# Reshaping a nanobody against pyridoxamine 5'-phosphate oxidase

The target is a pyridoxamine 5'-phosphate oxidase from Streptomycetaceae, or possibly one domain of it. Its binding site spans helices, strands and loops, and mixes hydrophobic with polar side chains.

Target sequence: MEETSGTQDAGGPAEGAARAGCPDGIRRALAEHTTVTLAYADEDGPQACAVLYAAGTTPDGAPALYFVTAAHTRHGRALGRPGARAAFTVQRDGQEWSGLRGVQGRGGCRPLSGAERDAGWRAYTARFPFVAADDRLRAALERTALWELRPDWLRLIDNAQGFGHKEEWGV

Starting nanobody: EVQLVESGGGLVQPGRSLTLSCAASGSDFRFHPMGWYRQAPGKQRELVAAILLEFEIYADSVKGRFTISRDNAKNSIYLQMNSLRPEDTALYYCARAETVSKTKKYWGQGTQVTVSS

Folding the sequences together gives this model.
């Protein structure tokens, strides 16, 4: 568990159960990138990999990250296990320390099917229009599972708003 | 800013093999789709093979004979062409697609492959 002793998710708004919305600042930061570094564990210990992703939003306003990978990759095998979780970061390379900006998070991973896959695929192809440029490429990618990482915790770090500035969201 | 340089073309007899190479500039090589296209005289440029992430895609006319591969350490892709036929004669181009654009590609200058007795 990553939660710092000084940060309390229970200290969020006093409103009713419908207050699960992810702040716009975090949503925009997630949408700024195309590559996410996933962190996960397998029998060899901690592992990390980078994949192309598209940010999306569920009907309830919760964030989702969609990505394509084959089940036979190291991360596909690890994340294909029931209940699999990953942590992740997104950020731009080459930032000055005084302007560091990025998102870290964690959540469950699963391949999608049916209507959920169709919705995620629309987000993915909107982010990566090159997929639609060739019918063979689209068909090959559509035969591969579309995956969802559903964050249950997110932290935006944005030093441009003041050194150490952070925004958090969680369920 | 992205430059692609093909090599390995030449004149070969039917049934022989060639390997094409494409060296790419840039630090983002791993995350972009790369591919080989060809254009025979009087014909439109067509996709021969592409590699994206862990996927390889081939035109029907070359399946089983051609193999694309990627070497991320050398920022290069290769096209192994076996059992060459006269209809494989074409100018072969290396291309890199932009992931955030439907149409934008970077192209090399091309390398000629001629299959003839």
């Amino acid at each position: 568990m990553e939660e710092t002793s000084g940060t309390q998710d229970a200290g969020g708004p006093a409103e009713g159960a419908a207050r699960a919305g992810c702040p716009d600042g975090i949503r925009r930061a997630l949408a700024e990138h195309t590559t996410v570094t996933l962190a996960y564990a397998d029998e060899d210990g901690p592992q990390a990999c980078a994949v192309l992703y598209a940010a999306g939003t569920t009907p309830d306003g919760a964030p989702a990250l969609y990505f394509v990978t084959a089940a036979h990759t190291r991360h596909g095998r690890a994340l294909g296990r029931p209940g699999a979780r990953a942590a992740f970061t997104v950020q731009r390379d080459g930032q000055e320390w005084s302007g560091l900006r990025g998102v870290q998070g964690r959540g469950g991973c699963r391949p999608l099917s049916g209507a959920e896959r169709d919705a995620g695929w629309r987000a993915y192809t909107a982010r990566f229009p090159f997929v639609a440029a060739d019918d063979r490429l689209r068909a090959a990618l559509e035969r591969t599972a579309l995956w969802e990482l559903r964050p249950d915790w997110l932290r935006l770090i944005d030093n441009a708003q003041g050194f150490g500035h952070k925004e958090e969201w969680g369920v | 800013e992205v430059q692609l340089v093909e090599s390995g073309g030449g004149l070969v007899q039917p049934g022989r093999s060639l390997t094409l190479s494409c060296a790419a500039s840039g630090s983002d090589f791993r995350f972009h789709p790369m591919g080989w296209y060809r254009q025979a005289p009087g014909k439109q440029r067509e996709l021969v093979a592409a590699i994206l992430l862990e996927f390889e895609i081939y035109a029907d006319s070359v399946k089983g004979r051609f193999t694309i591969s990627r070497d991320n350490a050398k920022n290069s892709i290769y096209l192994q062409m076996n059992s060459l036929r006269p209809e494989d004669t074409a100018l072969y181009y290396c291309a890199r697609a932009e992931t955030v654009s439907k149409t934008k590609k970077y192209w090399g200058q091309g390398t000629q492959v001629t299959v003839s007795s």

At the outset, the binder's CDR1 loop touches target T35, A50 and F130. CDR2 reaches from target V68–A70 across to the helix carrying L137 and L141, and CDR3 lies along target F128–A133.

All structures and binding effects here come from computed models of the complex, not from measurement. Each mutant is built on and compared with the template, the best design so far.

## L52N

Binder L52, in CDR2, rests against target F130, L137 and L141. What happens when a polar asparagine takes its place?

Result: The replacement is predicted to weaken binding greatly, and the template stays. The mutant has no reliable pose. Its amide probably gives up water without finding hydrogen-bond partners in this oily patch.

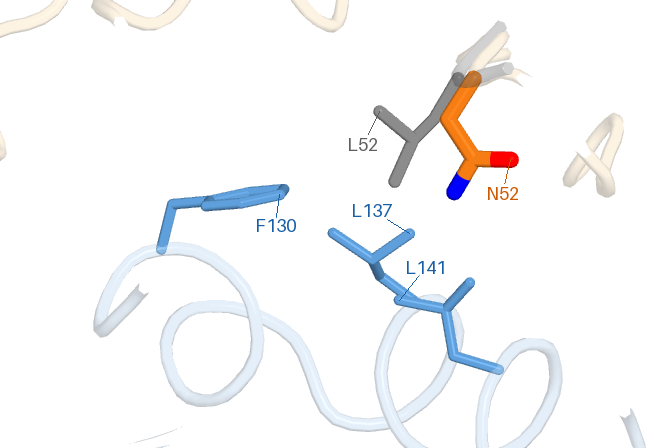
L52N laid onto the template's pose, with the old side chain gray, the new one orange, and target F130, L137 and L141 blue. Throughout, dashed lines are the polar contacts of just the one model drawn; some don't hold up in repeat predictions, and the text doesn't count them.

## L52V

Valine is hydrophobic like leucine, but one carbon smaller. How does it fare against the same target F130, L137 and L141?

Result: The predicted effect is strongly negative, so leucine remains. The model cannot place this mutant with confidence. Hydrophobicity alone seems insufficient, and the position may also need leucine's reach.

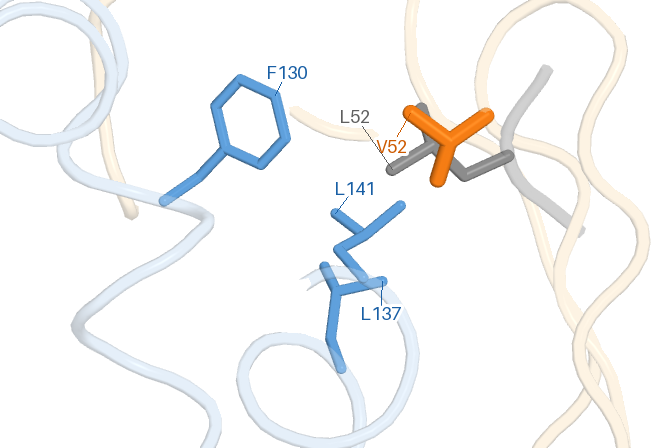
L52V beside target F130, L137 and L141.

## I57W

Binder I57, also in CDR2, lies on the target helix at R136, L137 and A140. What does a much larger tryptophan do here?

Result: It is predicted to weaken binding and is dropped. No dependable pose emerges, perhaps because the indole ring is too bulky to sit against the helix.

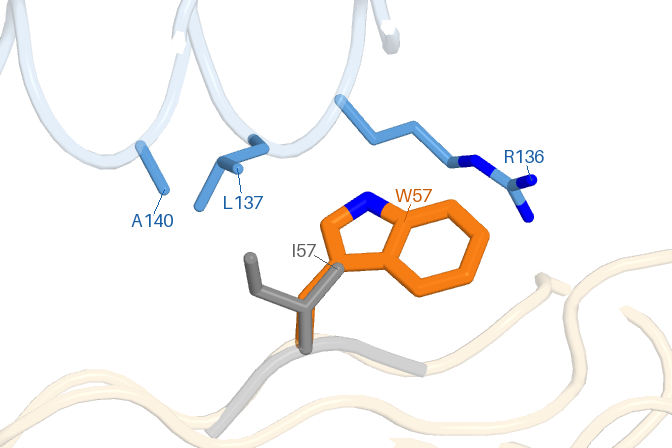
I57W laid onto the template's pose, near target R136, L137 and A140.

## K102W

In CDR3, binder K102 leans on target A132 and A133. How does trading its flexible, charged chain for tryptophan affect binding?

Result: The predicted effect is large and negative, and lysine stays. The pose becomes uncertain. A rigid ring may fit this surface poorly, or the lost charge may matter.

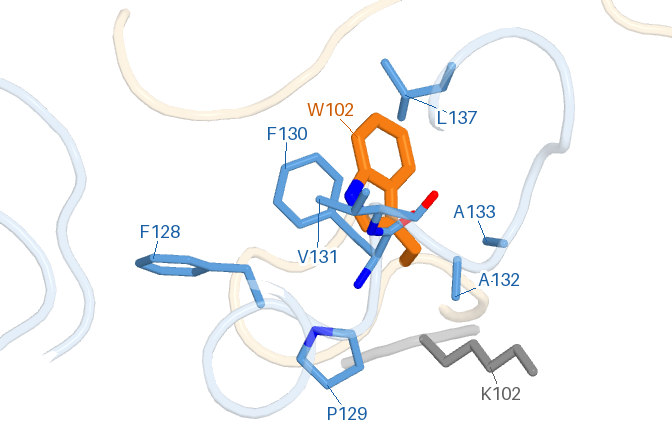
K102W laid onto the template's pose, with target F128–A133 and L137.

## S101I

Binder S101, in CDR3, forms a backbone-to-backbone hydrogen bond with target F130. Does switching its side chain to isoleucine matter?

Result: Isoleucine is predicted to weaken binding and is not kept. Its contacts cannot be assigned reliably. Side chains influence backbone shape, so a bulky hydrophobic one could disturb the loop that presents the bond.

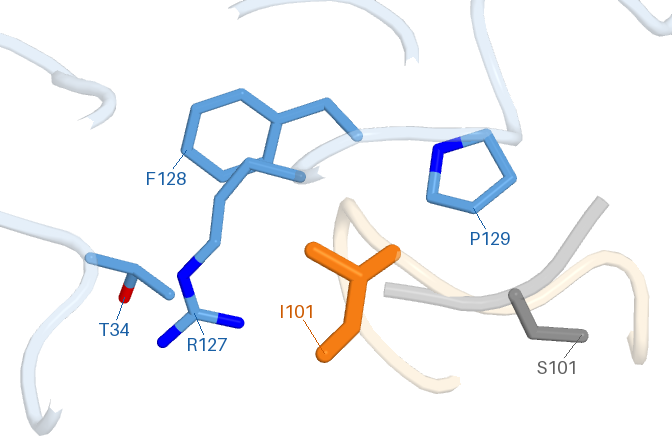
S101I laid onto the template's pose, with target T34, R127, F128 and P129.

## S101G

Glycine removes the side chain of binder S101 but keeps the backbone atoms that bond to target F130. What follows?

Result: The predicted effect is negative, leaving the template unchanged. There is no trustworthy pose to inspect, but glycine may make the loop too flexible.

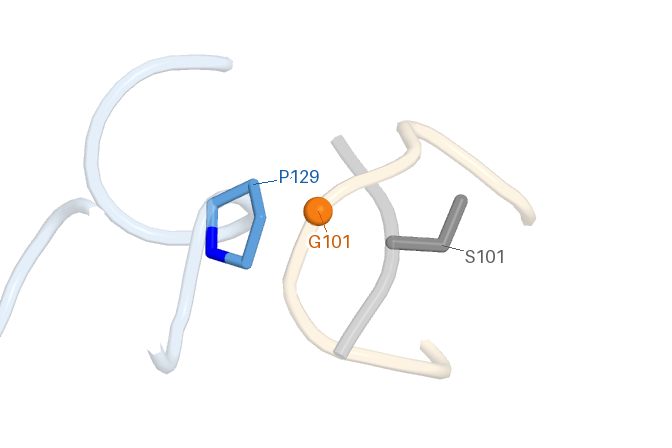
S101G laid onto the template's pose, next to target P129.

## S101M

Methionine is long and unbranched. How does it serve in place of binder S101, at the backbone bond to target F130?

Result: It is predicted to weaken binding sharply, and serine stays. Again the model finds no convincing pose. Together, these mutants suggest that a small polar side chain suits this part of the loop.

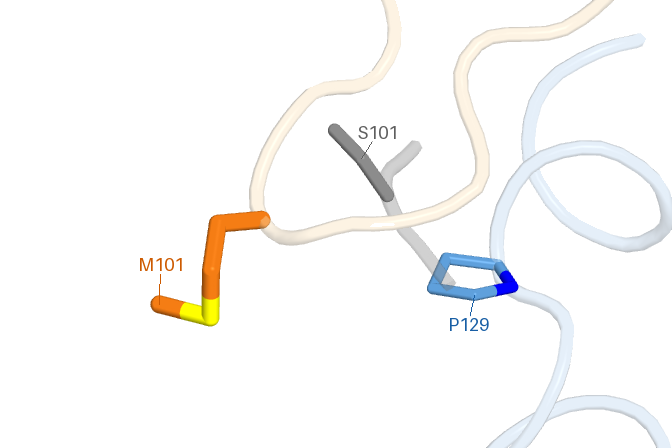
S101M next to target P129.

## I57A/T99G/V100P

Binder I57 contacts target R136, L137 and A140. In CDR3, T99 meets target F128 and F130, while V100 grazes target T34, R127 and P129. What comes of trimming the first two and putting proline at the third?

Result: The combination is predicted to weaken binding and is set aside. Its pose is unresolved. Lost packing or an altered loop shape could be responsible, but no single replacement can be blamed.

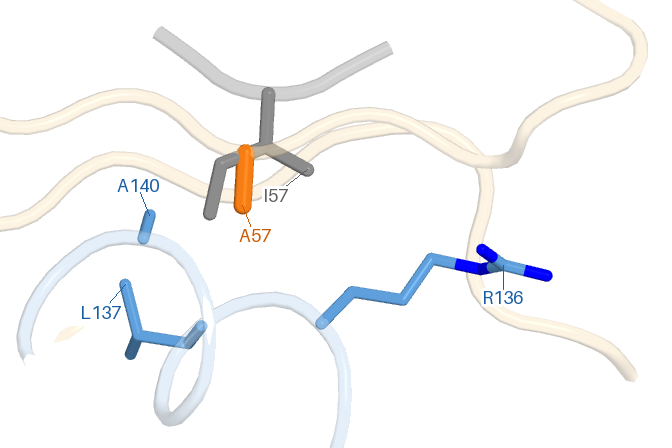
I57A with target R136, L137 and A140.

## F31L/L52I/T99E

Binder F31, in CDR1, touches target T35 and A50. Binder L52 sits on target F130, L137 and L141, and binder T99 on target F128 and F130. What if the mutant loses a ring, shifts a branch and gains a negative charge all at once?

Result: The predicted effect is negative, and the template stands. No reliable pose is available. The earlier mutants make L52I a suspect, although this one does not isolate it.

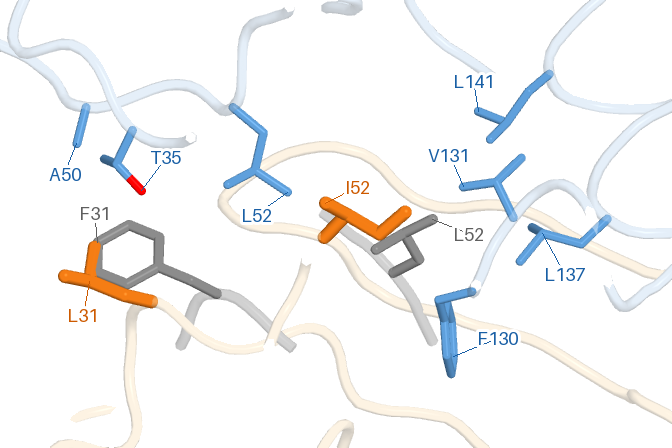
L52I and F31L among target T35, A50, L52, F130, L137 and L141.

## A97L

Binder A97, at the start of CDR3, has no consistent contact with the target. What does lengthening it to leucine do?

Result: A97L is predicted to strengthen binding and enters the template. L97 now reaches target F130, probably filling space beside the ring that alanine leaves empty.

Elsewhere, framework Y37 of the binder gains a hydrogen bond to target D134, and binder L53 and E54 meet target A50 and C49, respectively. Binder F31 loses its contact with target T35. These changes suggest that the whole nanobody settles a little differently.

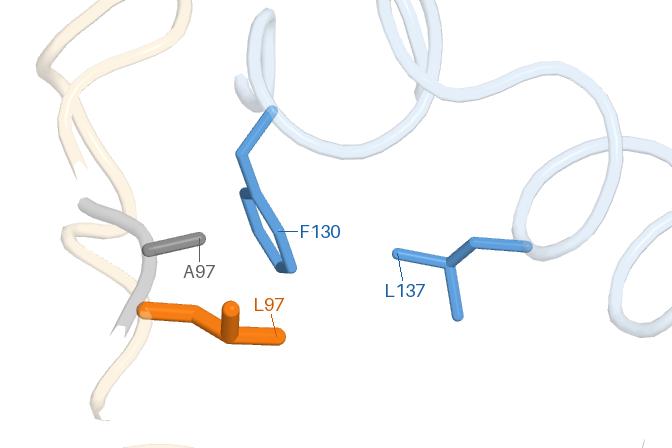
A97L with target F130 and L137.

## I57V

In the new template, binder I57 lies against target L137, A140 and L141. How does valine, one carbon smaller, compare?

Result: The predicted effect is positive, and I57V is carried forward with A97L. V57 retains only the contact with target A140, while binder L52 regains the packing against target F130 seen at the start. A compact hydrophobic residue may let CDR2 seat better, consistent with tryptophan's poor showing.

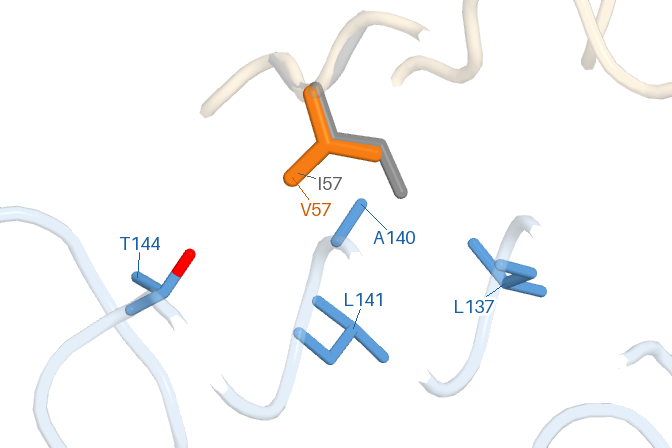
I57V facing target L137, A140, L141 and T144.

## F31L/T99E/S101T

Binder F31 now has no stable target contact. Binder T99 touches the target's L52, F128 and F130, and binder S101 still bonds to the backbone of target F130. What happens with leucine, glutamate and threonine in their places?

Result: Together they are predicted to strengthen binding, and all three join the template. Neither L31 nor E99 holds a steady contact, and T101 only brushes target T34, R127 and P129. Binder V100, however, now packs against the target's T34, L52 and F128, while binder K102 eases away from target P129.

CDR3 may have rearranged to bring valine onto the hydrophobic surface, but no replacement can take the credit alone. F31L and T99E also appear in an earlier rejected mutant, so a combination's outcome is no verdict on each part.

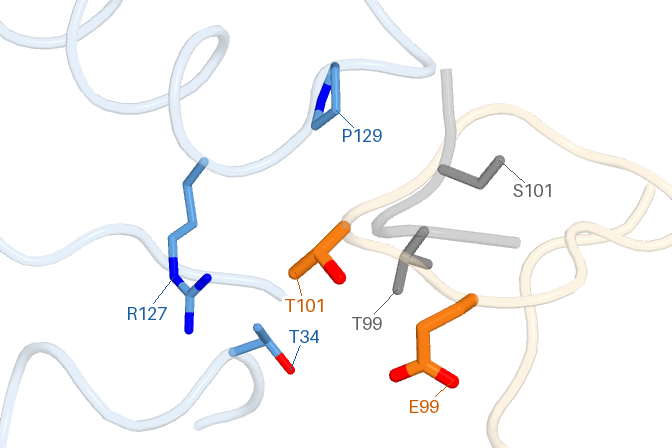
T99E and S101T near target T34, R127 and P129, with the previous template laid onto the new pose.

## K104E

Binder K104, in CDR3, makes no lasting contact with the target. Does reversing its charge change anything?

Result: The predicted effect is about neutral, and the template keeps lysine. E104 finds no steady partner either, which probably explains the indifference.

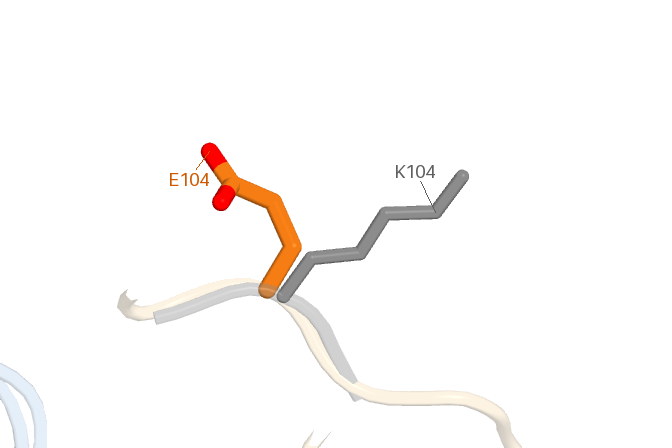
K104E, with no target residue close enough to be drawn.

## K105H

Binder K105, in CDR3, lightly touches target D134. What does histidine, shorter and mostly uncharged, bring?

Result: It is predicted to weaken binding greatly and is rejected. H105 packs against target F130 and hydrogen-bonds to target D134, but binder V100 loses contact with the target's L52. That loss, or the missing charge near D134, may outweigh the gains, although the contacts do not clearly explain so large a drop.

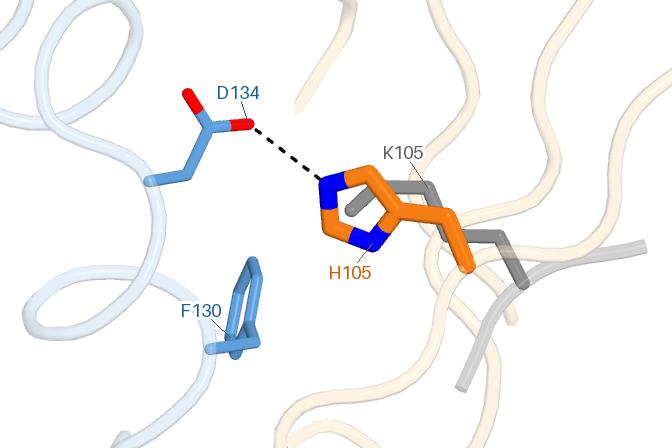
K105H with target F130 and D134.

## K102L

Binder K102 now only skims target P129 and F130. How does a hydrophobic leucine fare there?

Result: The predicted effect is strongly negative, and lysine is retained. L102 has no steady contact, and binder V100 loses its packing against the target's T34, L52 and F128. Binder F55 and V57 gain contacts with target T144 and L141, respectively, apparently too little to compensate. Since tryptophan also fares badly, lysine may help hold CDR3 in shape by favoring exposure to water.

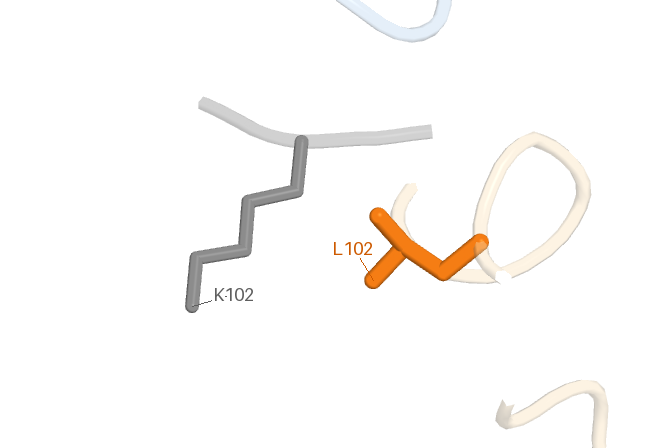
K102L with the template laid onto the mutant's pose and no target residue close enough to be drawn.

## A97L/I57V/F31L/T99E/S101T

The best design overall carries these five replacements. Together they are predicted to strengthen binding greatly over the start, and the interface is modelled with confidence.

Final nanobody: EVQLVESGGGLVQPGRSLTLSCAASGSDFRLHPMGWYRQAPGKQRELVAAILLEFEVYADSVKGRFTISRDNAKNSIYLQMNSLRPEDTALYYCARLEEVTKTKKYWGQGTQVTVSS

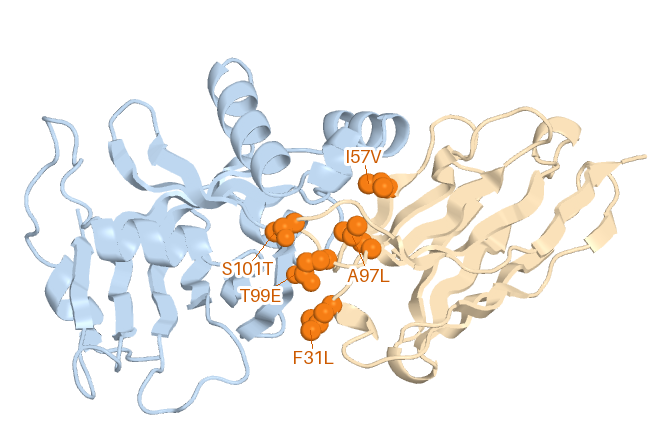
The final complex, with the target pale blue, the binder pale orange and side chains that differ from the start as orange spheres.

## What this target wants from a binder

The predictions favor a well-fitted hydrophobic center. Leucines at binder positions 52 and 97 both reach target F130, while binder F55 covers target V68, T69 and L141. A compact valine at 57 suits target A140, and binder V100 lies on the target's T34, L52 and F128.

Polar framework residues surround this center in the model. Binder Y37 hydrogen-bonds to target D134, and binder E46 and D60 form salt bridges with target R136 and R143, respectively. In CDR3, the predictions favor a small polar residue at 101 and lysines at 102 and 105, despite their light contacts.

They disfavor a shorter or polar residue at binder 52, tryptophan at 57, glycine or large hydrophobic residues at 101, hydrophobic replacements at 102, and histidine at 105. A new contact is best judged alongside what it costs elsewhere, especially the packing of binder V100.